The target was an HTH MarR-type domain-containing protein from Pseudonocardiaceae.

Target sequence: MSHPDPAETLRLLSMAKREASHRMEEALRAVGADIDRWRVLSLLVARGGCPMNVVAEHALLLAPKCSKLVDRMVAANLVLRRPDDLDRRRVLIFASARGREALTRWDAAVDEVGAQLAELLGEDAAVLDAVLRRLASGARSDPAASRTAG

Starting nanobody, numbered sequentially along the chain: QVQLVESGGGSVQAGGSLRLSCAASGTEVYIKNMGWFRQAPGKEREGVAALLVGGGRTYYADSVKGRFTVSLDNAKNTVYLQMNSLKPEDTALYYCAASFSYFLGALGPEPYAYWGQGTQVTVSA

Backbone model:
Amino acid sequence: MSHPDPAETLRLLSMAKREASHRMEEALRAVGADIDRWRVLSLLVARGGCPMNVVAEHALLLAPKCSKLVDRMVAANLVLRRPDDLDRRRVLIFASARGREALTRWDAAVDEVGAQLAELLGEDAAVLDAVLRRLASGARSDPAASRTAG
Amino acid sequence: QVQLVESGGGSVQAGGSLRLSCAASGTEVYIKNMGWFRQAPGKEREGVAALLVGGGRTYYADSVKGRFTVSLDNAKNTVYLQMNSLKPEDTALYYCAASFSYFLGALGPEPYAYWGQGTQVTVSA
């Protein structure tokens, strides 16, 4: 097989990210959402209350941008802030009841995009997920920590 | 946080049917993918069937297509696996799995974060 060209590989990765992001943004816009808010609510509903730094890391946002986003989401009654009962120096971000209801609709739009991409990739979809997880974790992730939740 | 409890396993003769259930508790809504996996003695765990909760789209391993059907009862927060025309090769411990994160390879086990304890299915010749 031909040798991979690292510059072309990185270019293709950028193009793939651009295409996937466009499809996601379009679908979420149709239901009144965007990728950033969807990521924040997805995390909070799945894990419960999270401090701002955890939210920012998950949403792939720098702290100032994440803080502004959370402020807007609080104003829209999608999330709320509460002191951490275990460490009062921390404030936790939670999904509100309205935020949980919104996420249900937003997830339906995201699932449709995911189905389109999975159909395009066929059997390669699982391979792509595995490769991307390896790239995102650097050398490798700790499988035991990743598999146990709850 | 999320507990998955499988039921419906048992022994059946080849050609028979079983329906497995997986009840999810400890979560309000946010299972995005549900999957059924199985592991026979001495073999690796393999994906059997999966369902994308939001869109309802289903996926099946080639070995079970046309014989197995996955479905969801939203009101009971329960996923079912209807297994028809069972073969001795279907004998395995069957696991329900769930993910709150979206991922593309629905029959791949690695992205699933929550797993049940398993229910045994035994198919005699």

All structures here were computed, so every effect on binding is a prediction rather than a measurement.

The first variant, p.Leu52Phe, changed a binder residue in CDR2 that only grazed the target's Asp111. It behaved as an improved binder in the model and became the working design. Phe52 packed against Asp111, perhaps because the larger ring closed a small gap.

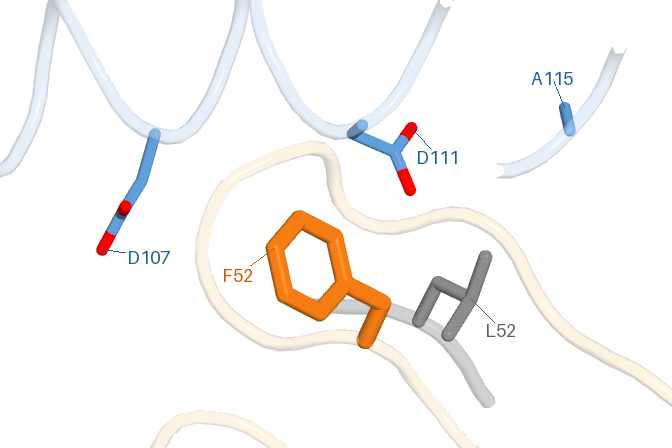
Close-up of p.Leu52Phe near Asp107, Asp111 and Ala115, with the old side chain gray, the new one orange and target residues blue. Here and below, any dashes link polar atoms that lie close in one sampled model; the discussion ignores those that don't recur across predictions.

In CDR1, p.Lys32Ile replaced a lysine that hydrogen-bonded to the target's Ser42 and made a salt bridge with its Asp107. This variant was predicted to be a far worse binder than the working design and was dropped. It could not be placed on the target with confidence, plausibly because isoleucine can supply neither polar interaction.

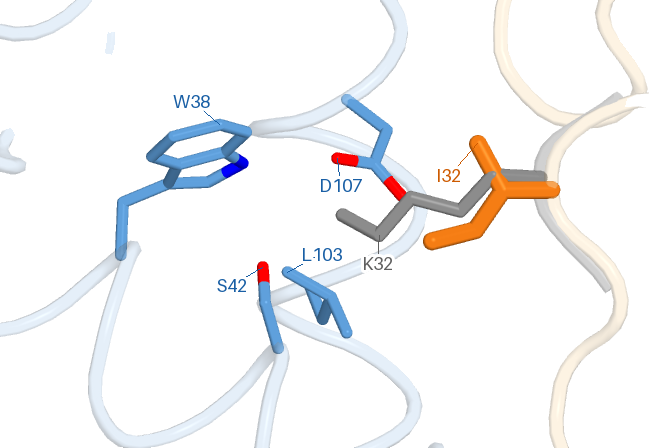
The p.Lys32Ile variant laid onto the earlier design's pose, near target Trp38, Ser42 and Asp107.

Next, p.Gly54Ala added a methyl group where CDR2 brushed the target's Asp107 and Ala108. The variant was expected to bind more avidly and became the working design. Ala54 packed on Asp107, probably filling a little empty space, although the binder's Pro111 stopped packing on the target's Arg133.

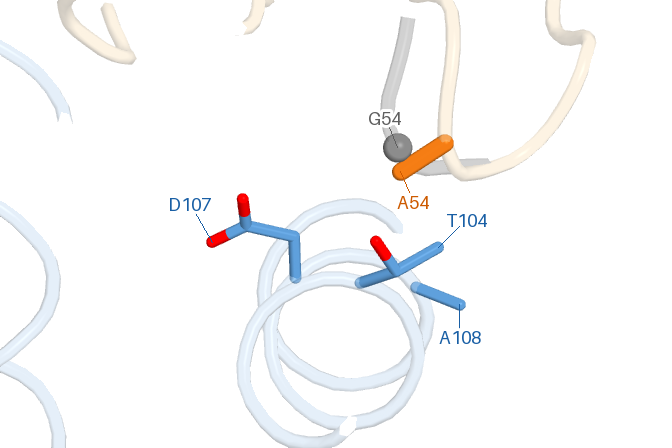
Position 54 in p.Gly54Ala, beside target Thr104, Asp107 and Ala108.

In CDR3, p.Ser101Trp replaced a serine with no steady target contact. When it was modeled, the complex was stabilized, and the mutation was kept. Trp101 lay against the target's Ser42, Leu43, Ala46 and His58, apparently covering a patch that serine was too small to reach.

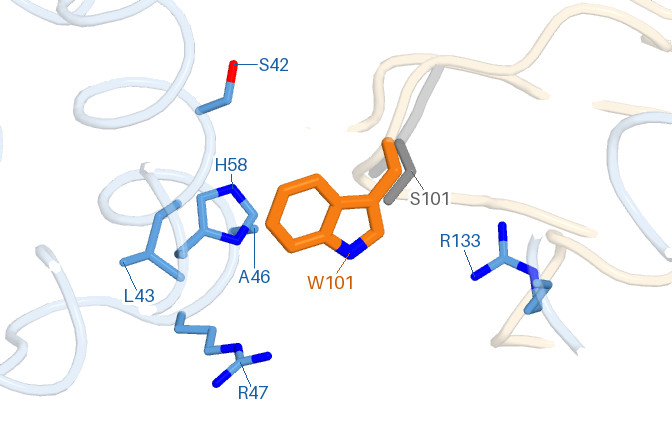
Close-up of p.Ser101Trp with target Ser42, Leu43, Ala46 and His58.

The mutation p.Gly105Ala altered a CDR3 residue whose backbone hydrogen-bonded to the target's Asp129. Predicted binding came out weaker than for the working design, so glycine stayed. Ala105 kept the bond and added packing on the target's Ala125 and Ala126, so the contacts did not explain the loss. The loop may need a backbone shape that glycine adopts more easily.

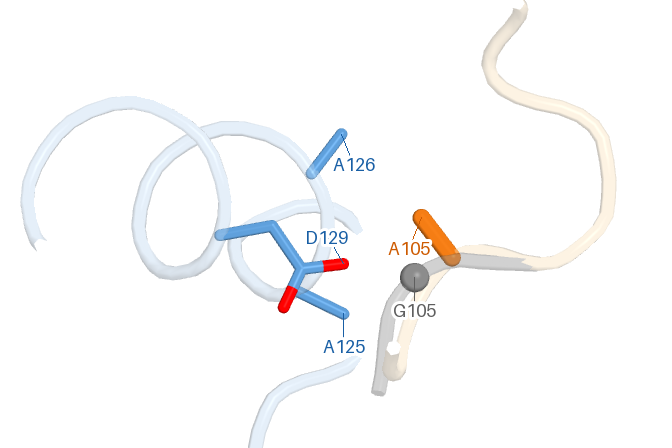
The p.Gly105Ala site beside target Ala125, Ala126 and Asp129.

Back in CDR1, p.Tyr30Glu replaced a tyrosine that packed on the target's Val45 and Leu103 and hydrogen-bonded to its Thr104 and Asp107. Expected binding was weaker, and the variant was set aside. Glu30 kept only the Val45 contact and formed a salt bridge with the target's Arg100, while the binder's Glu28 lost its own bridge to that arginine. Trading one ion pair for another probably could not repay the lost packing and hydrogen bonds.

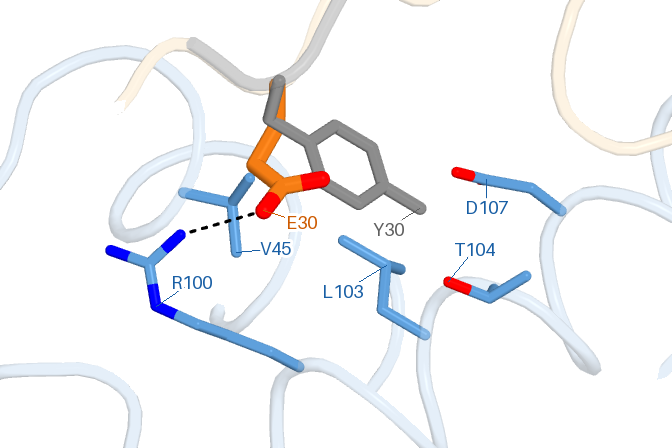
Close-up of p.Tyr30Glu among target Val45, Arg100, Leu103, Thr104 and Asp107.

One variant combined p.Gly55Ser, p.Tyr102Trp and p.Pro111Gly. Beforehand, Gly55 grazed the target's Asp111, Tyr102 packed on its Val110 and Asp111, and the binder's Pro111 lightly touched Asp129 and Arg133. The combination behaved as an improved binder in the prediction and became the working design.

Ser55 hydrogen-bonded to the target's Asp111 through both side chain and backbone, and Trp102 packed on Met24, Trp38, Val110 and Gly114. Gly111 made little contact, but its neighbor Glu110 gained a backbone hydrogen bond to the target's Arg133, while the binder's Arg57 lost a salt bridge to Asp111. The new hydrogen bonds and nonpolar packing were both plausible contributors, but no single mutation could be credited.

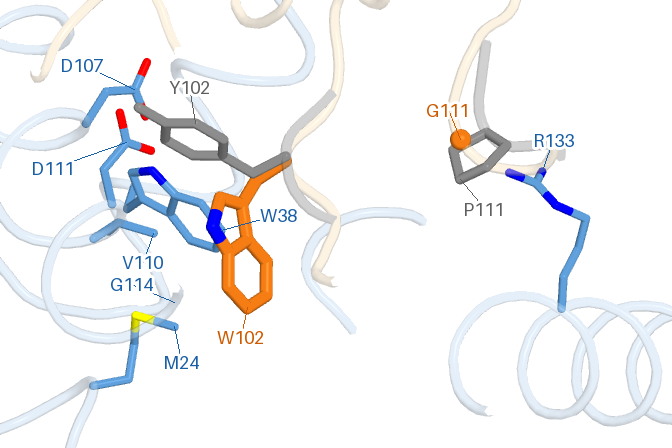
Close-up of p.Tyr102Trp and p.Pro111Gly with target Met24, Trp38, Val110, Gly114 and Arg133.

The variant p.Tyr59Leu changed a CDR2 tyrosine that only skimmed the target's Ala115. It was predicted to be about as good a binder as the working design and was not kept. Leu59 packed on the target's Ala118, while other contacts came and went, including lost hydrogen bonds from the binder's Tyr30 to Thr104. The gains and losses may have canceled.

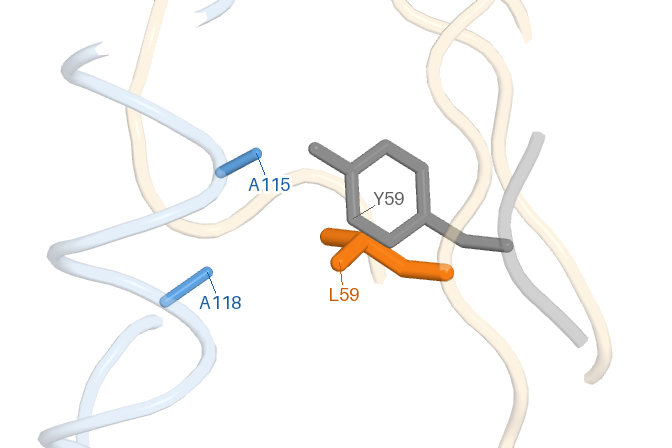
The p.Tyr59Leu site near target Ala115 and Ala118.

With p.Lys32Glu, the charge was reversed on the binder residue that engaged the target's Ser42 and Asp107. The variant was expected to bind far less avidly and was discarded. Glu32 lost the hydrogen bond and salt bridge and put a negative charge beside Asp107, and the binder's Tyr30 lost contacts with Leu103 and Thr104. Repulsion probably contributed, but since neutral isoleucine also fared badly, the lysine's own interactions seemed to matter.

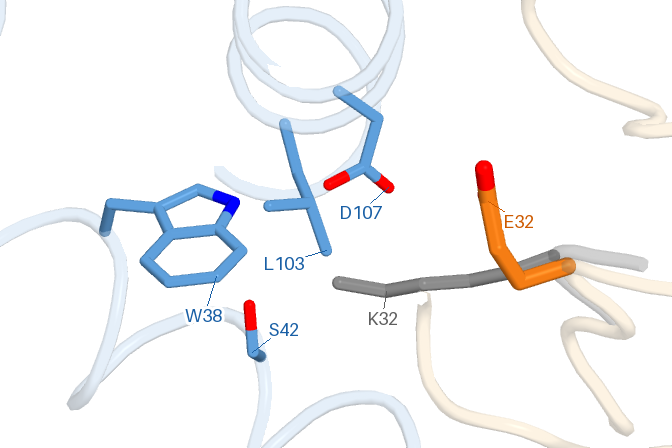
Close-up of p.Lys32Glu with target Trp38, Ser42, Leu103 and Asp107.

In CDR3, p.Phe100Gly removed a ring that packed on the target's Ala46. The modeled complex was about as stable as before, and the working design stayed the same. Gly100 hardly reached Ala46, suggesting that the ring had contributed little.

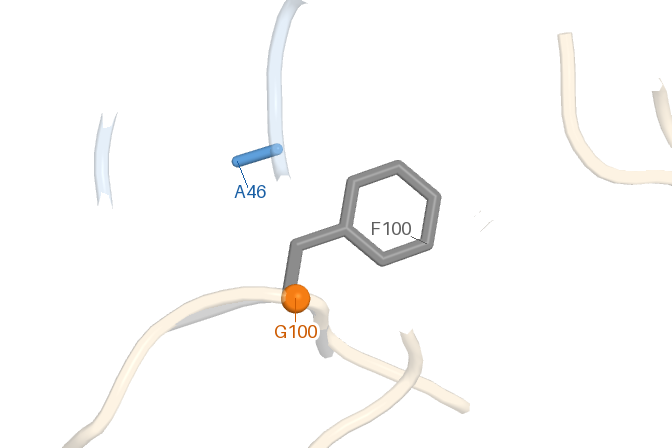
Position 100 in p.Phe100Gly, next to target Ala46.

Then p.Tyr59Asn put a small polar residue in place of the tyrosine near the target's Ala115. Computed binding came out about equal to the working design's, and tyrosine was retained. Asn59 made no steady target contact. With aromatic, aliphatic and polar residues faring alike, this position appeared peripheral.

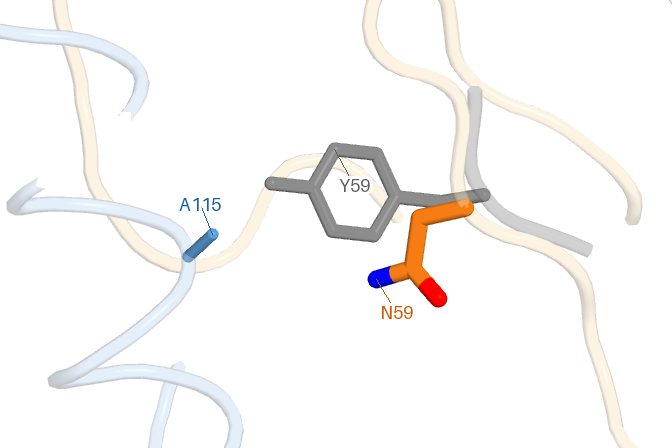
The p.Tyr59Asn site near target Ala115.

The mutation p.Gly105Ala was tried on the updated working design, where the glycine backbone still bonded to the target's Asp129. Expected binding was weaker, and it was not adopted. Ala105 again kept that bond and packed on Ala125 and Ala126, but the binder's Leu104 lost its packing on Gly114, and Tyr30 its bonds to Thr104. Even a methyl group here may have disturbed how the binder sat.

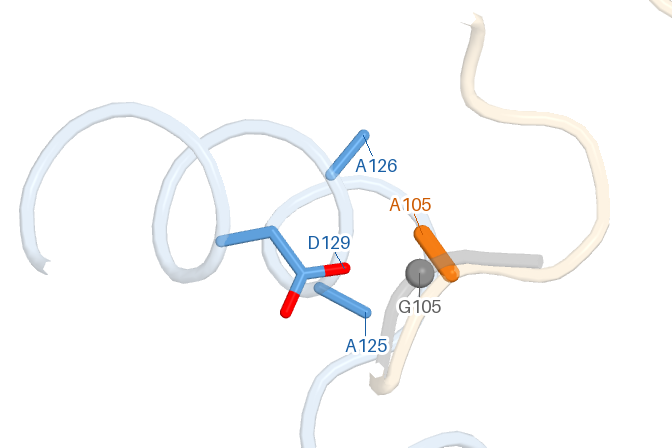
Close-up of p.Gly105Ala in the updated design, with target Ala125, Ala126 and Asp129.

In CDR2, p.Ala54Leu enlarged the side chain packed against the target's Asp107 and Ala108. It behaved as a badly compromised binder in the model and was dropped. Leu54 packed on Thr104 and Asp107, while the binder lost Tyr30's hydrogen bonds to Thr104 and Ser55's backbone bond to Asp111. The space seemed to fit a methyl group, with leucine pushing its neighbors out of position.

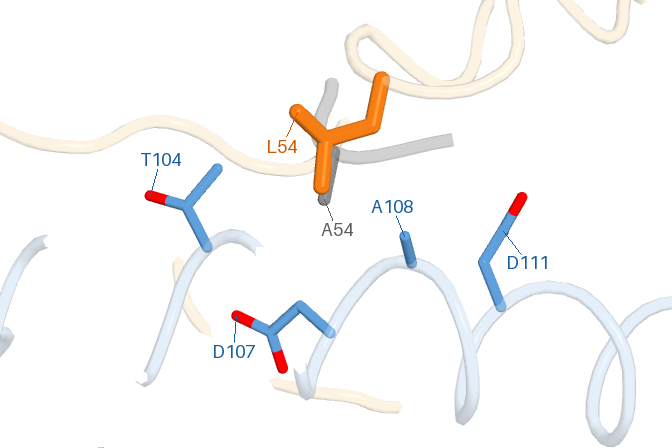
Close-up of p.Ala54Leu among target Thr104, Asp107, Ala108 and Asp111.

The variant p.Phe52Tyr added a hydroxyl to the ring resting on the target's Asp111. It was predicted to be as good a binder as the working design, which remained unchanged. Tyr52 packed in the same place, and its hydroxyl apparently found no useful partner.

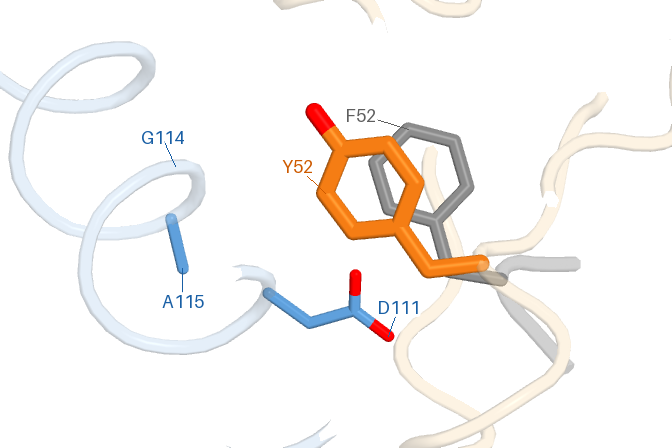
The p.Phe52Tyr site beside target Asp111, Gly114 and Ala115.

Another variant combined p.Tyr30Lys, p.Phe52Glu and p.Gly111Arg. Tyr30 had contacted the target's Val45, Leu103, Thr104 and Asp107, Phe52 had packed on Asp111, and Gly111 had grazed Arg133. This binder was expected to bind far less avidly and was discarded. No reliable binding arrangement emerged. Losing the tyrosine, placing glutamate near the target's Asp111 and placing arginine near its Arg133 could each have hurt, but their effects could not be separated.

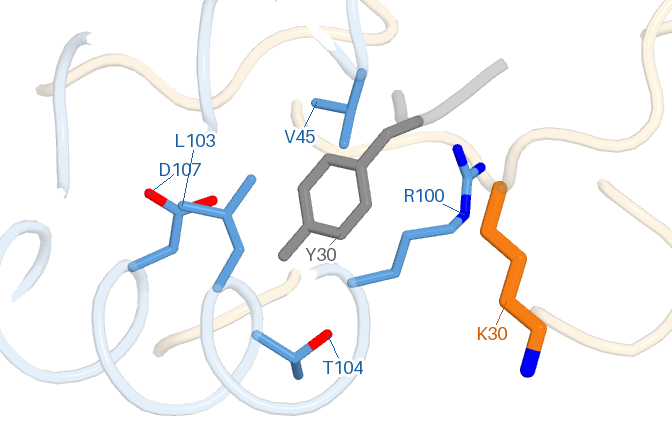
Position 30 of the variant containing p.Tyr30Lys, laid onto the earlier design's pose near target Val45, Leu103, Thr104 and Asp107.

In CDR3, p.Phe103Leu replaced a ring in light contact with the target's Asp129. When it was modeled, the complex was destabilized, so phenylalanine stayed. Leu103 only brushed Asp129 and Arg133. Elsewhere, the binder's Trp102 lost its packing on Trp38, and Ser55 and Glu110 lost backbone hydrogen bonds, though Arg57 regained its bridge to Asp111. The ring may have helped by holding CDR3 in shape.

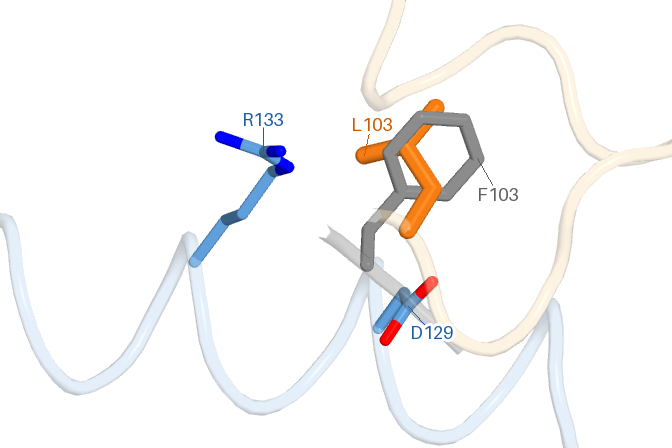
Close-up of p.Phe103Leu with target Asp129 and Arg133.

Next came p.Phe52Leu, p.Phe100Val and p.Trp101Phe together. Phe52 had packed on the target's Asp111, Phe100 on Ala46, and Trp101 on Ser42, Leu43, Ala46 and His58. Predicted binding came out stronger, and this became the working design.

The smaller side chains kept those contacts except the one with Ser42, and the binder's Phe103 and Glu110 gained packing on the target's Asp129. Less bulk may have let CDR3 settle more closely, though no one mutation could take the credit. The return to Leu52 suggested that the earlier benefit of a ring there might depend on its surroundings.

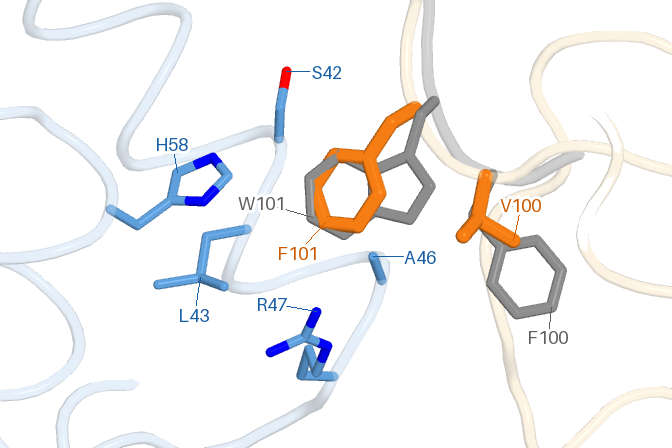
Close-up of p.Trp101Phe and p.Phe100Val with target Ser42, Leu43, Ala46 and His58.

The mutation p.Phe101Tyr added a hydroxyl to the ring lying on the target's Leu43, Ala46 and His58. Expected binding was on par with the working design's, and phenylalanine was kept. Tyr101 packed on Ala46 and His58 but not Leu43, while the binder's Tyr30 regained a hydrogen bond to the backbone of Thr104. Either ring seemed adequate for this patch.

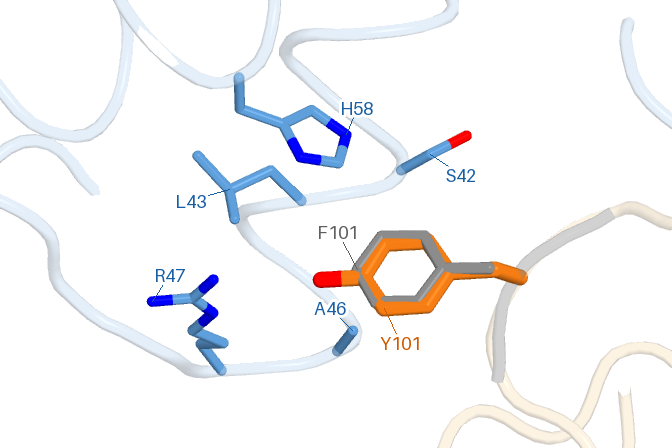
The p.Phe101Tyr site near target Leu43, Ala46 and His58.

The best design overall carried p.Gly54Ala, p.Gly55Ser, p.Phe100Val, p.Ser101Phe, p.Tyr102Trp and p.Pro111Gly relative to the start, with leucine back at position 52. It had a confidently modeled interface and was predicted to bind far better than the starting nanobody.

Final sequence: QVQLVESGGGSVQAGGSLRLSCAASGTEVYIKNMGWFRQAPGKEREGVAALLVASGRTYYADSVKGRFTVSLDNAKNTVYLQMNSLKPEDTALYYCAASVFWFLGALGPEGYAYWGQGTQVTVSA

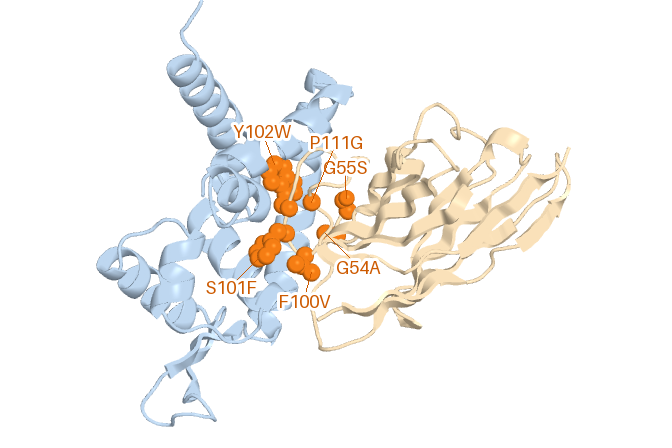
The whole final complex, with the target pale blue, the binder pale orange and side chains that differ from the start shown as orange spheres.

The predictions favored a binder that met this helical surface with polar groups at its aspartates and aromatic rings at its nonpolar patches. In CDR1, that meant Lys32 pairing with the target's Asp107 and Ser42, and Tyr30 packing on Val45 and Leu103 while bonding to Asp107. In CDR2, it meant a side chain no bigger than needed at position 54, where alanine fitted, and leucine or a ring at 52. Ser55 bonded to the target's Asp111, though it was never tested alone.

In CDR3, the models favored an aromatic residue at 101 over the target's Leu43, Ala46 and His58, and phenylalanine at 103. Trp102, also introduced only in combination, covered Met24, Trp38 and Val110. The backbones of the binder's Leu104 and Gly105 held the target's Asp129, and its Glu110 paired with Arg133. Binder positions 59 and 100 were tolerant. The predictions argued against removing or reversing the charge at 32, putting glutamate at 30, crowding 54, trading the ring at 103 for leucine, or adding even a methyl group at 105.